# Side-chain preferences of a nanobody against a phage tail assembly protein

The surface covered by the nanobody (VHH) comprised the largely helical C-terminal end of the target, a short helical segment from the middle of the chain and a loop near the N-terminus. The target was a phage tail assembly protein from Alcaligenes, possibly a single domain of it.

Target sequence: MKDETIQKQTPVTTQPGQVELDTPIKRGADVITHVQLRKPKSGELRGLNLANLANLDVSSLIKLIPRISQPALVEQEVANLDPADLTALGVEVATFLAPKKLQQDFQ

Starting nanobody: QVQLQESGGGLVEAGGSLRLSCLGSGLGYFQLIMGWFRQAPGKEREFVASIWRNGRNINYADSVKGRFTISRDNAKNTVYLQMSSLKPEDTAVYYCAGQRILEEKVWGQGTQVTVSS

A model of the two together, with the target as the first chain:
């Protein structure tokens, strides 16, 4: 087995909030391969249900991700994501919504 | 309602290894944090290890760091605890726990691990 294969079997290397897309987004000649999410501010959650976001509700994610993504995605791009990529982004959102007490209860 | 079922406990000699599994089932099986706690006779339940659904946020109690490895398979809604270099002081009932945002922590029934000297 070559060293390249061994390196590709190592643990996840993306940073918190970052997702490497299985199916990149095409913007003309440009290709988006990674999406960075940031922790939303409370105002950016206006009109969204926190429980739905925590449970990876598709409609809620389509509305939120454009507000907090870098590069900034539009709703159409989020709606057209591979379902596995949408799920990965949803997990990062749910992680950002977790209160510190939740983390402390598991330490 | 989420239900957690542990397996893999048993009797093992000191220095040995065991792999615990915790299978989640029921509505809302997407647990943001899964983890293991243990309780020795006459002692309070203590934290062992946790892993977040993203697979990156992993924590260990100091007493098990370097000897135990937690992992999860989200497709199977299962979390694992690989225990190596086991010591008699690791003897306890091991409980799986899970947590979603805005919900109380869910506990499994426990599995006995006994490490003989």
């Amino acid at each position: 087995m070559k060293d390249e294969t061994i390196q590709k079997q190592t643990p996840v290397t993306t940073q918190p909030g970052q997702v490497e897309l299985d199916t990149p987004i095409k913007r003309g000649a440009d290709v988006i391969t990674h999406v960075q999410l940031r922790k939303p501010k409370s105002g950016e959650l206006r009109g969204l249900n926190l429980a739905n976001l925590a449970n990876l509700d598709v409609s809620s994610l389509i509305k939120l991700i454009p507000r907090i993504s870098q590069p900034a995605l539009v709703e159409q791009e989020v709606a057209n994501l591979d379902p596995a990529d949408l799920t990965a982004l949803g997990v990062e959102v749910a992680t950002f919504l977790a209160p510190k007490k939740l983390q402390q209860d598991f330490q | 309602q989420v239900q957690l079922q542990e397996s893999g406990g048993g009797l093992v000699e000191a220095g040995g290894s065991l792999r615990l599994s915790c299978l989640g089932s029921g509505l809302g099986y997407f647990q943001l944090i899964m983890g293991w706690f243990r309780q020795a006779p006459g002692k309070e339940r203590e934290f062992v290890a946790s892993i977040w659904r993203n697979g990156r946020n992993i924590n260990y109690a100091d007493s098990v760091k370097g000897r135990f490895t937690i992992s999860r398979d989200n497709a199977k809604n299962t979390v694992y605890l690989q225990m190596s270099s086991l010591k008699p002081e690791d003897t306890a009932v091991y409980y799986c726990a899970g947590q979603r945002i805005l919900e109380e922590k869910v506990w499994g029934q426990g599995t006995q691990v006994t490490v003989s000297s």

All structures, and all judgements of whether a mutation helped or harmed binding, came from computation rather than experiment. Each candidate was made from the running best and compared with it. Residues are numbered sequentially along each chain, without an antibody numbering scheme, and every mutation is in the binder.

## CDR3 and CDR1 against the target's helices

The first candidate, Ile101Val, shortened a CDR3 side chain that lay against target Ala54, Ala94, Leu97 and Ala98. It was predicted to be neutral, and the starting design remained the running best. Valine lost Ala94 but kept the rest, suggesting that a slightly smaller aliphatic group sufficed on this nonpolar patch.

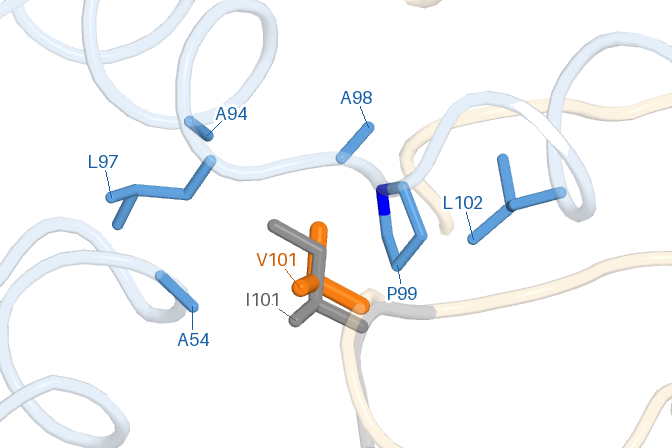
Ile101Val near target Ala54, Ala94, Leu97 and Ala98, with the old side chain in gray, the new one in orange and target residues in blue. In every panel, a dashed line is a polar contact in that particular model; a bond that most other predictions lack is treated as absent in the text.

Gly35Val added a side chain in CDR1 where glycine had only grazed target Phe106. The candidate ranked worse and was set aside. No reliable binding arrangement emerged; the branched group may have taken space needed by the target's ring.

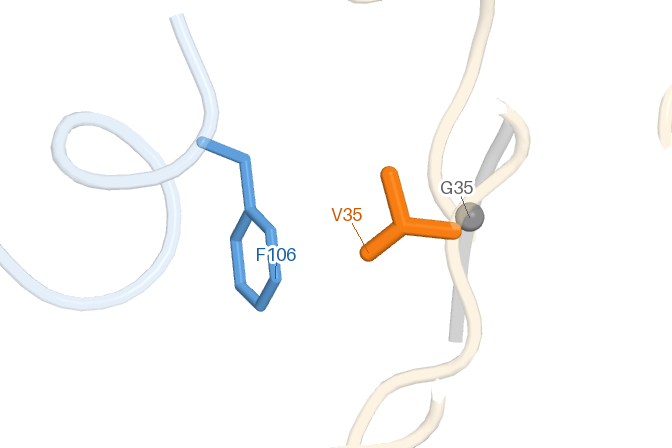
Gly35Val beside target Phe106.

Nearby, Ile33Trp replaced a CDR1 residue that rested on target Leu102 and Phe106. This was a much poorer predicted binder and was discarded. The complex could not be modelled with confidence, but an indole was plausibly too bulky for the space isoleucine had filled.

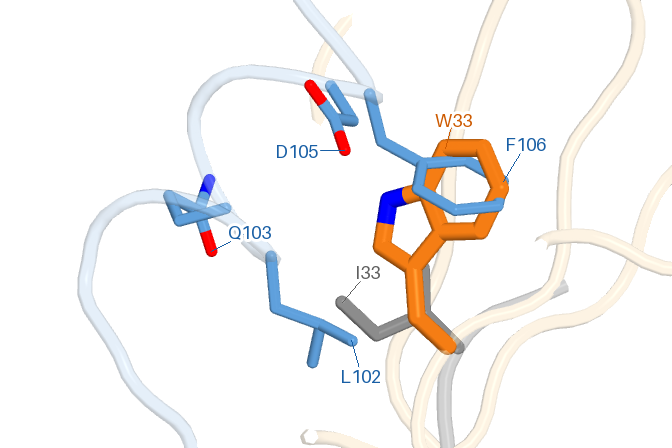
Ile33Trp, laid onto the earlier design's pose, with target Leu102, Gln103, Asp105 and Phe106.

In CDR3, Lys105 hydrogen-bonded to the backbone of target Asp105 and lay along Phe106. Lys105Trp was predicted to be strongly deleterious and was dropped. Its placement on the target was uncertain, though a rigid ring would be unlikely to reproduce the reach of lysine's flexible, amine-tipped chain.

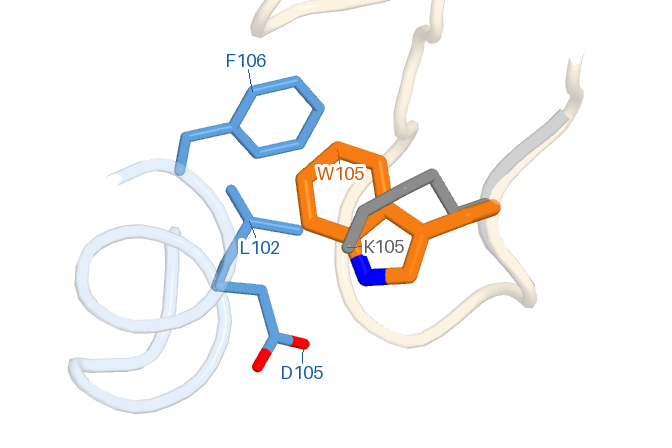
Lys105Trp, superimposed on the earlier design's pose, with target Leu102, Asp105 and Phe106.

Arg100Met removed a CDR3 side chain that hydrogen-bonded to target Asn55. The ranking hardly moved, and arginine stayed. Methionine made no lasting contact, while binder Ser50 gained a hydrogen bond to target Gln103. The bond to Asn55 was apparently dispensable, or was offset by such shifts.

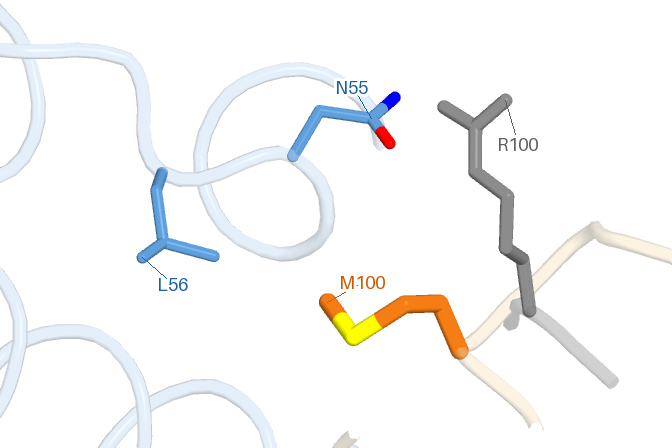
Arg100Met near target Asn55 and Leu56.

Ile33Lys put a charged residue in place of the isoleucine touching target Leu102 and Phe106. The candidate was expected to be a weaker binder and was not kept. It yielded no dependable pose; burying a charge between these hydrophobic residues would probably be costly.

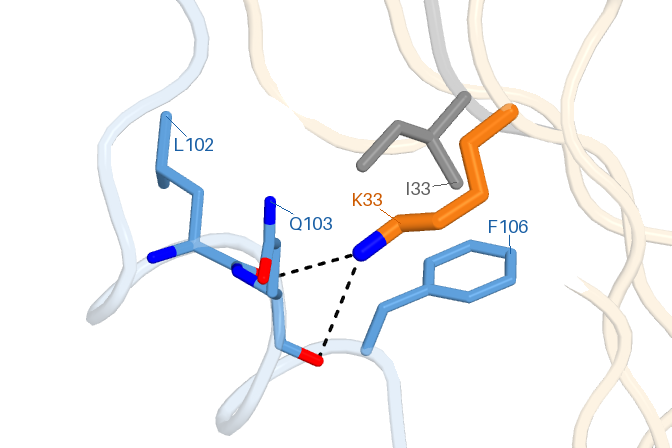
Ile33Lys with target Leu102, Gln103 and Phe106.

## The flanks of CDR3 and CDR2

Leu102Phe altered the binder's own Leu102, a CDR3 residue that merely brushed target Ala51. It ranked far better and became the running best. The phenylalanine had no persistent target contact, although binder Ser50 and Asn59 gained hydrogen bonds to target Gln103, and binder Phe37 reached target Gln107. The ring may have acted indirectly by settling the loop, but the contacts left the size of the gain unexplained.

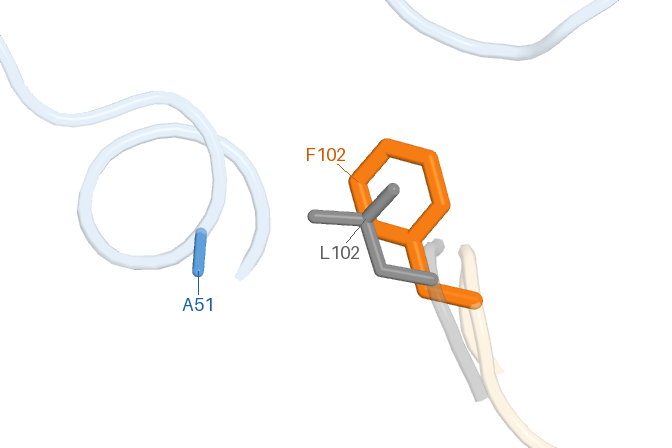
Binder Leu102Phe near target Ala51.

At the base of CDR3, Ala97Pro changed a small residue that sat against target Phe106. The mutation was predicted to be deleterious, so alanine was retained. Proline made only marginal contact with the ring, and binder Lys105 lost its hydrogen bond to the Phe106 backbone. Proline's restricted geometry may have distorted the strand leading into the loop.

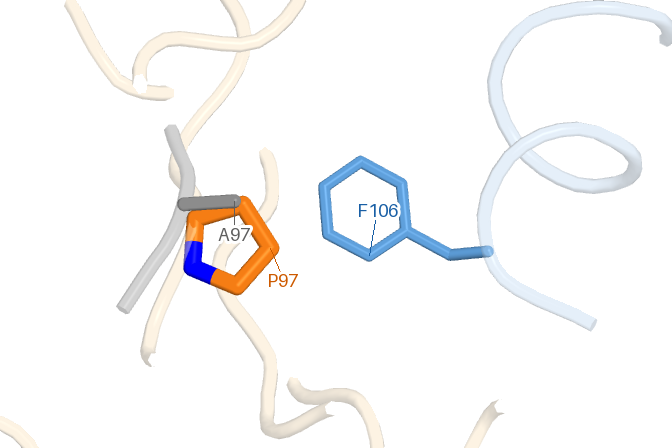
Ala97Pro beside target Phe106.

Arg56His concerned a CDR2 arginine that touched target Val12 and formed a salt bridge with Glu92. The candidate ranked level with the running best and was not adopted. Histidine lay against Val12 and Pro16, and binder Asn54 gained a hydrogen bond to Glu92, which may have compensated for the lost salt bridge.

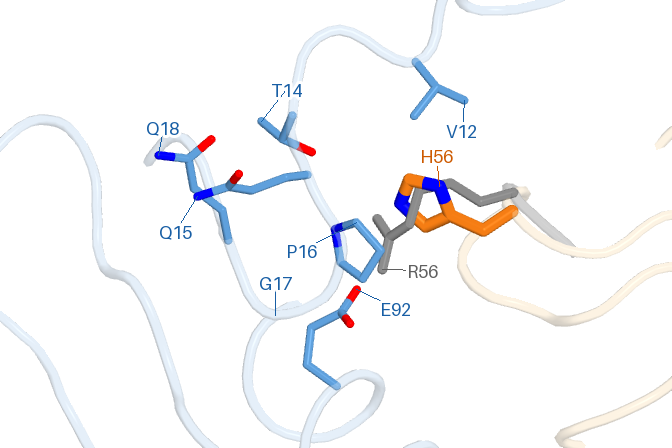
Arg56His with target Val12, Thr14, Pro16 and Glu92.

Lys105Met removed the amine from a side chain that now hydrogen-bonded to the backbone of both target Asp105 and Phe106 while resting on the latter. The result was a poorer predicted binder, and lysine stayed. Methionine preserved the packing but neither bond. Because the two side chains are similar in shape, the amine seemed to be what mattered.

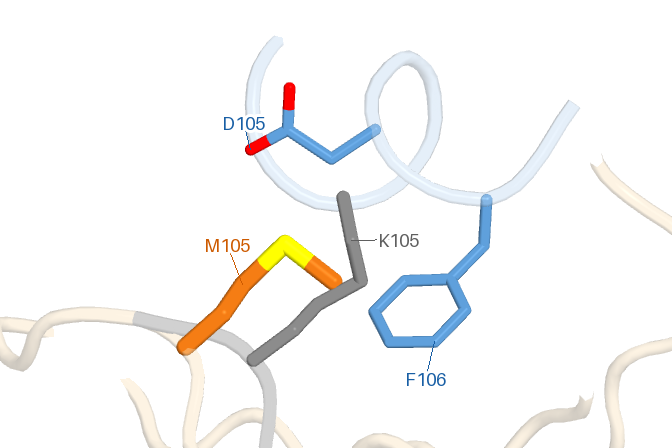
Lys105Met with target Asp105 and Phe106.

## CDR1 and the neighbouring face of CDR2

Ile33Pro placed a small ring at the position contacting target Leu102 and Phe106. Its predicted effect was neutral, leaving the running best unchanged. Proline kept both contacts, although binder Ser50 and Trp52 lost their hydrogen bonds to target Gln103. Taken with the tryptophan and lysine results, this suggested that the site suited a compact, nonpolar residue.

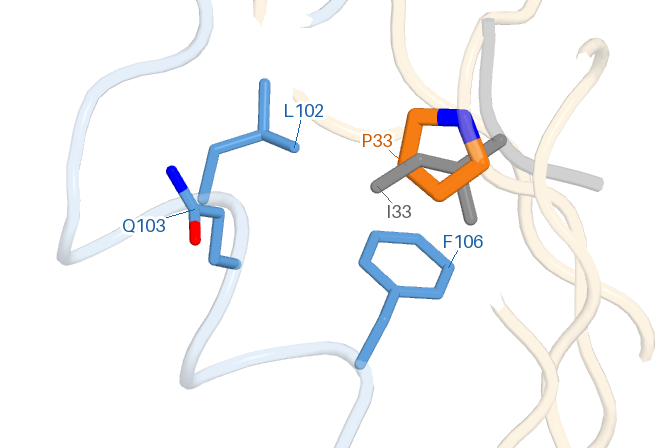
Ile33Pro with target Leu102, Gln103 and Phe106.

Gly28Asp lay earlier in CDR1, where glycine had no regular contact with the target. This candidate ranked worse and was rejected. Aspartate also stayed clear of the target, and the shifts elsewhere matched those of the neutral Ile33Pro, so contacts did not account for the decline. The loop may have needed glycine's backbone freedom.

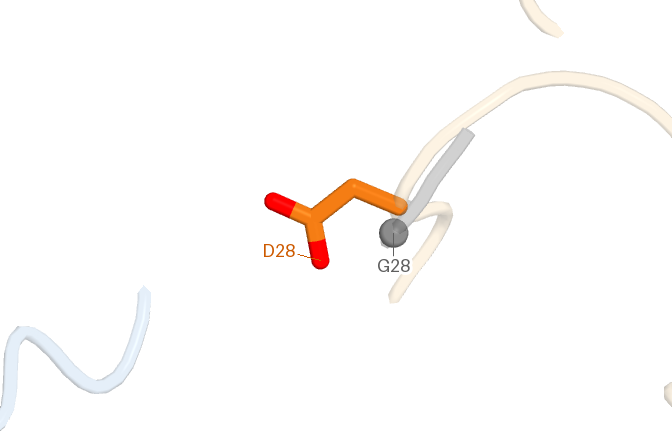
Gly28Asp, with no target residue close enough to be drawn.

Gly35Asp introduced a carboxylate at the glycine lying at the edge of target Phe106. It was expected to be a much weaker binder and was abandoned. No trustworthy complex was obtained. Crowding, compounded by a buried negative charge, was a likely cause.

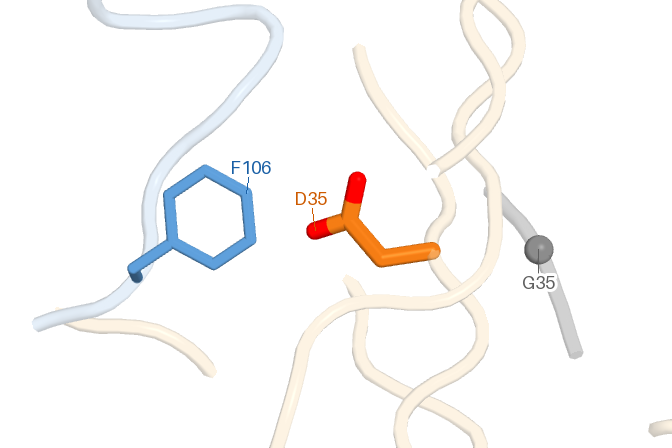
Gly35Asp beside target Phe106.

In CDR2, Trp52 covered target Thr95, Ala98 and Leu102 and hydrogen-bonded to Gln103. Trp52Asn ranked far worse and went no further. Asparagine only skimmed Thr95 and Gln103, and binder Asn59 also lost its bond to Gln103. A small amide evidently could not replace the broad surface that the indole laid across the target.

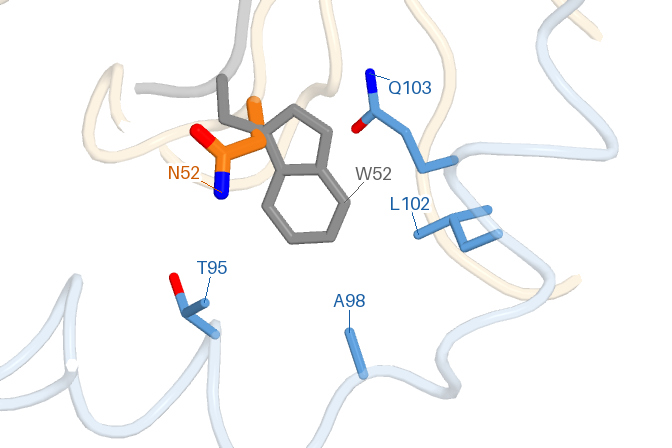
Trp52Asn with target Thr95, Ala98, Leu102 and Gln103.

Gly35Arg placed a long, basic side chain at the glycine bordering target Phe106. The mutation was predicted to be deleterious, and glycine was kept. Arginine lightly touched target Leu102 and Asp105, while binder Ile33 and Ser50 lost contact with Phe106. Since valine, aspartate and arginine all fared worse, lack of room was the simplest shared explanation.

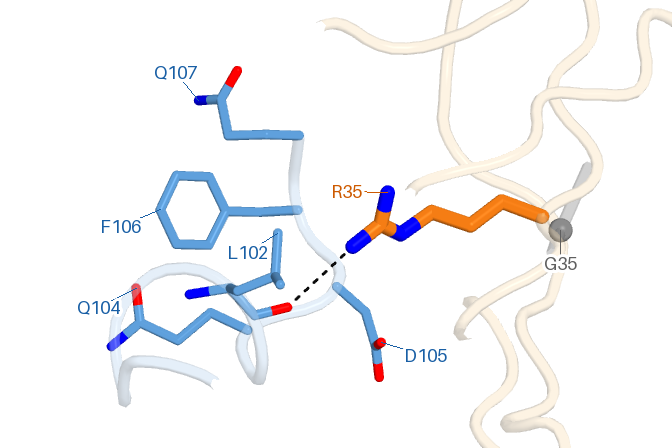
Gly35Arg with target Leu102, Asp105, Phe106 and Gln107.

## Positions facing target Val91 and Phe106

Arg53Met exchanged a CDR2 arginine that leaned on target Val91. The candidate was a better predicted binder and took over as the running best, with Leu102Phe still in place. Methionine kept the same contact, and nothing else changed appreciably. An uncharged, hydrophobic chain was probably a better partner for valine than one ending in a guanidinium group.

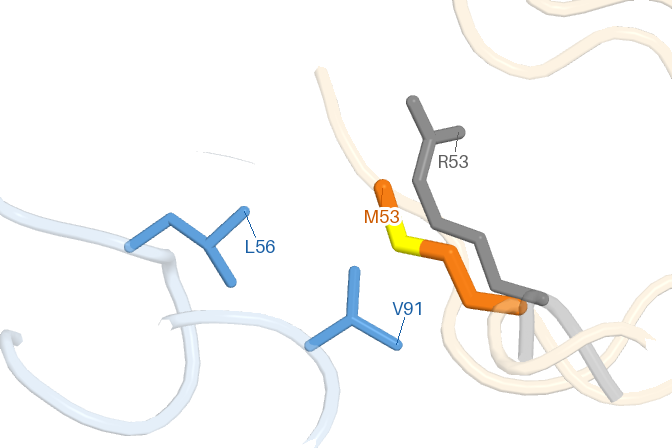
Arg53Met with target Leu56 and Val91.

Met34Ile changed a CDR1 residue that had only slight contact with target Phe106. It ranked far worse and was not carried forward. Isoleucine was equally peripheral, but binder Ser50 and Asn59 lost their hydrogen bonds to target Gln103. This position usually points into the nanobody core, so a β-branched residue may have disturbed the support for the binding loops.

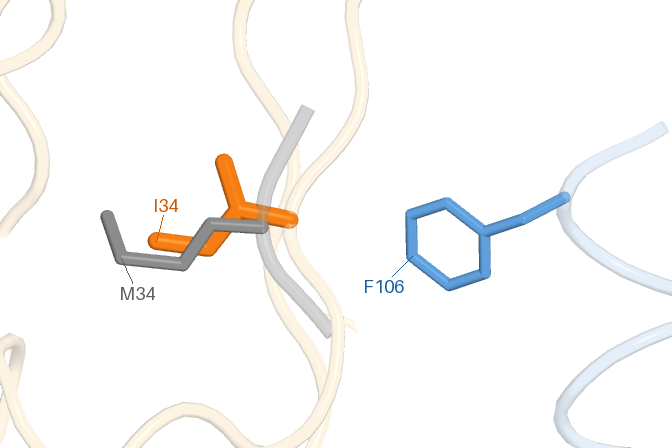
Met34Ile near target Phe106.

Lys105Tyr substituted a phenol for the lysine that lay on target Phe106 and bonded to the backbone there and at Asp105. The mutation was predicted to be strongly deleterious and was discarded. Tyrosine touched both residues and hydrogen-bonded to Asp105, but the backbone bonds were gone. As with tryptophan and methionine, the missing amine was a likely cause, perhaps aggravated by aromatic bulk.

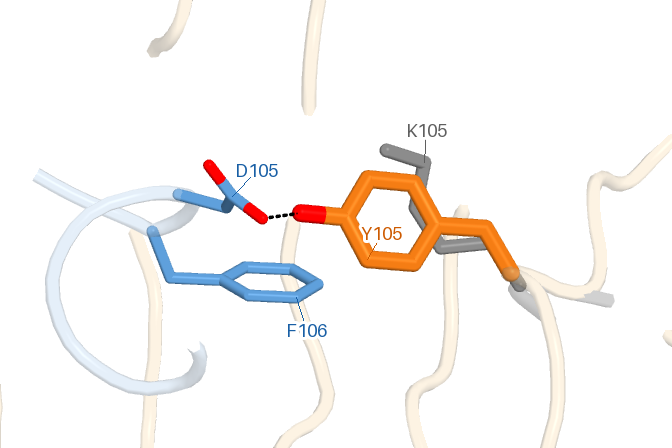
Lys105Tyr with target Asp105 and Phe106.

## What the target wants from a binder

The best design overall carried Arg53Met + Leu102Phe. It ranked far better than the starting nanobody, and its predicted interface was of moderate confidence.

Final nanobody: QVQLQESGGGLVEAGGSLRLSCLGSGLGYFQLIMGWFRQAPGKEREFVASIWMNGRNINYADSVKGRFTISRDNAKNTVYLQMSSLKPEDTAVYYCAGQRIFEEKVWGQGTQVTVSS

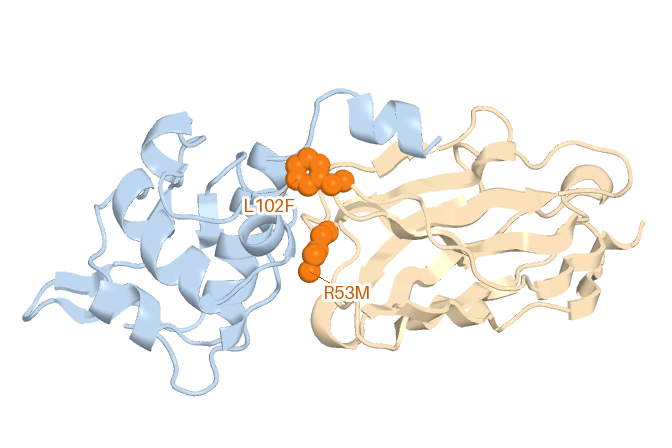
The whole final complex, with the target in pale blue, the binder in pale orange and the side chains that differ from the start as orange spheres.

The predictions favored a snug enclosure for target Phe106, formed by binder Ile33, Phe37, Phe47, Ser50, Ala97, Gln99 and Lys105. Among the binder positions varied there, they favored a compact nonpolar residue at 33, alanine over proline at 97, no side chain at neighbouring 35, and lysine at 105 to bond to the target backbone. In CDR2, they favored the broad ring of Trp52 over target Thr95, Ala98 and Leu102, and hydrophobic Met53 against target Val91.

Binder positions 56, 100 and 101 each tolerated the substitution tried. With little or no direct contact, binder Phe102, Met34 and Gly28 were nonetheless preferred to their alternatives. The main things to avoid, by these predictions, were added bulk or charge at positions 33 and 35, loss of the Lys105 amine and a small replacement for Trp52.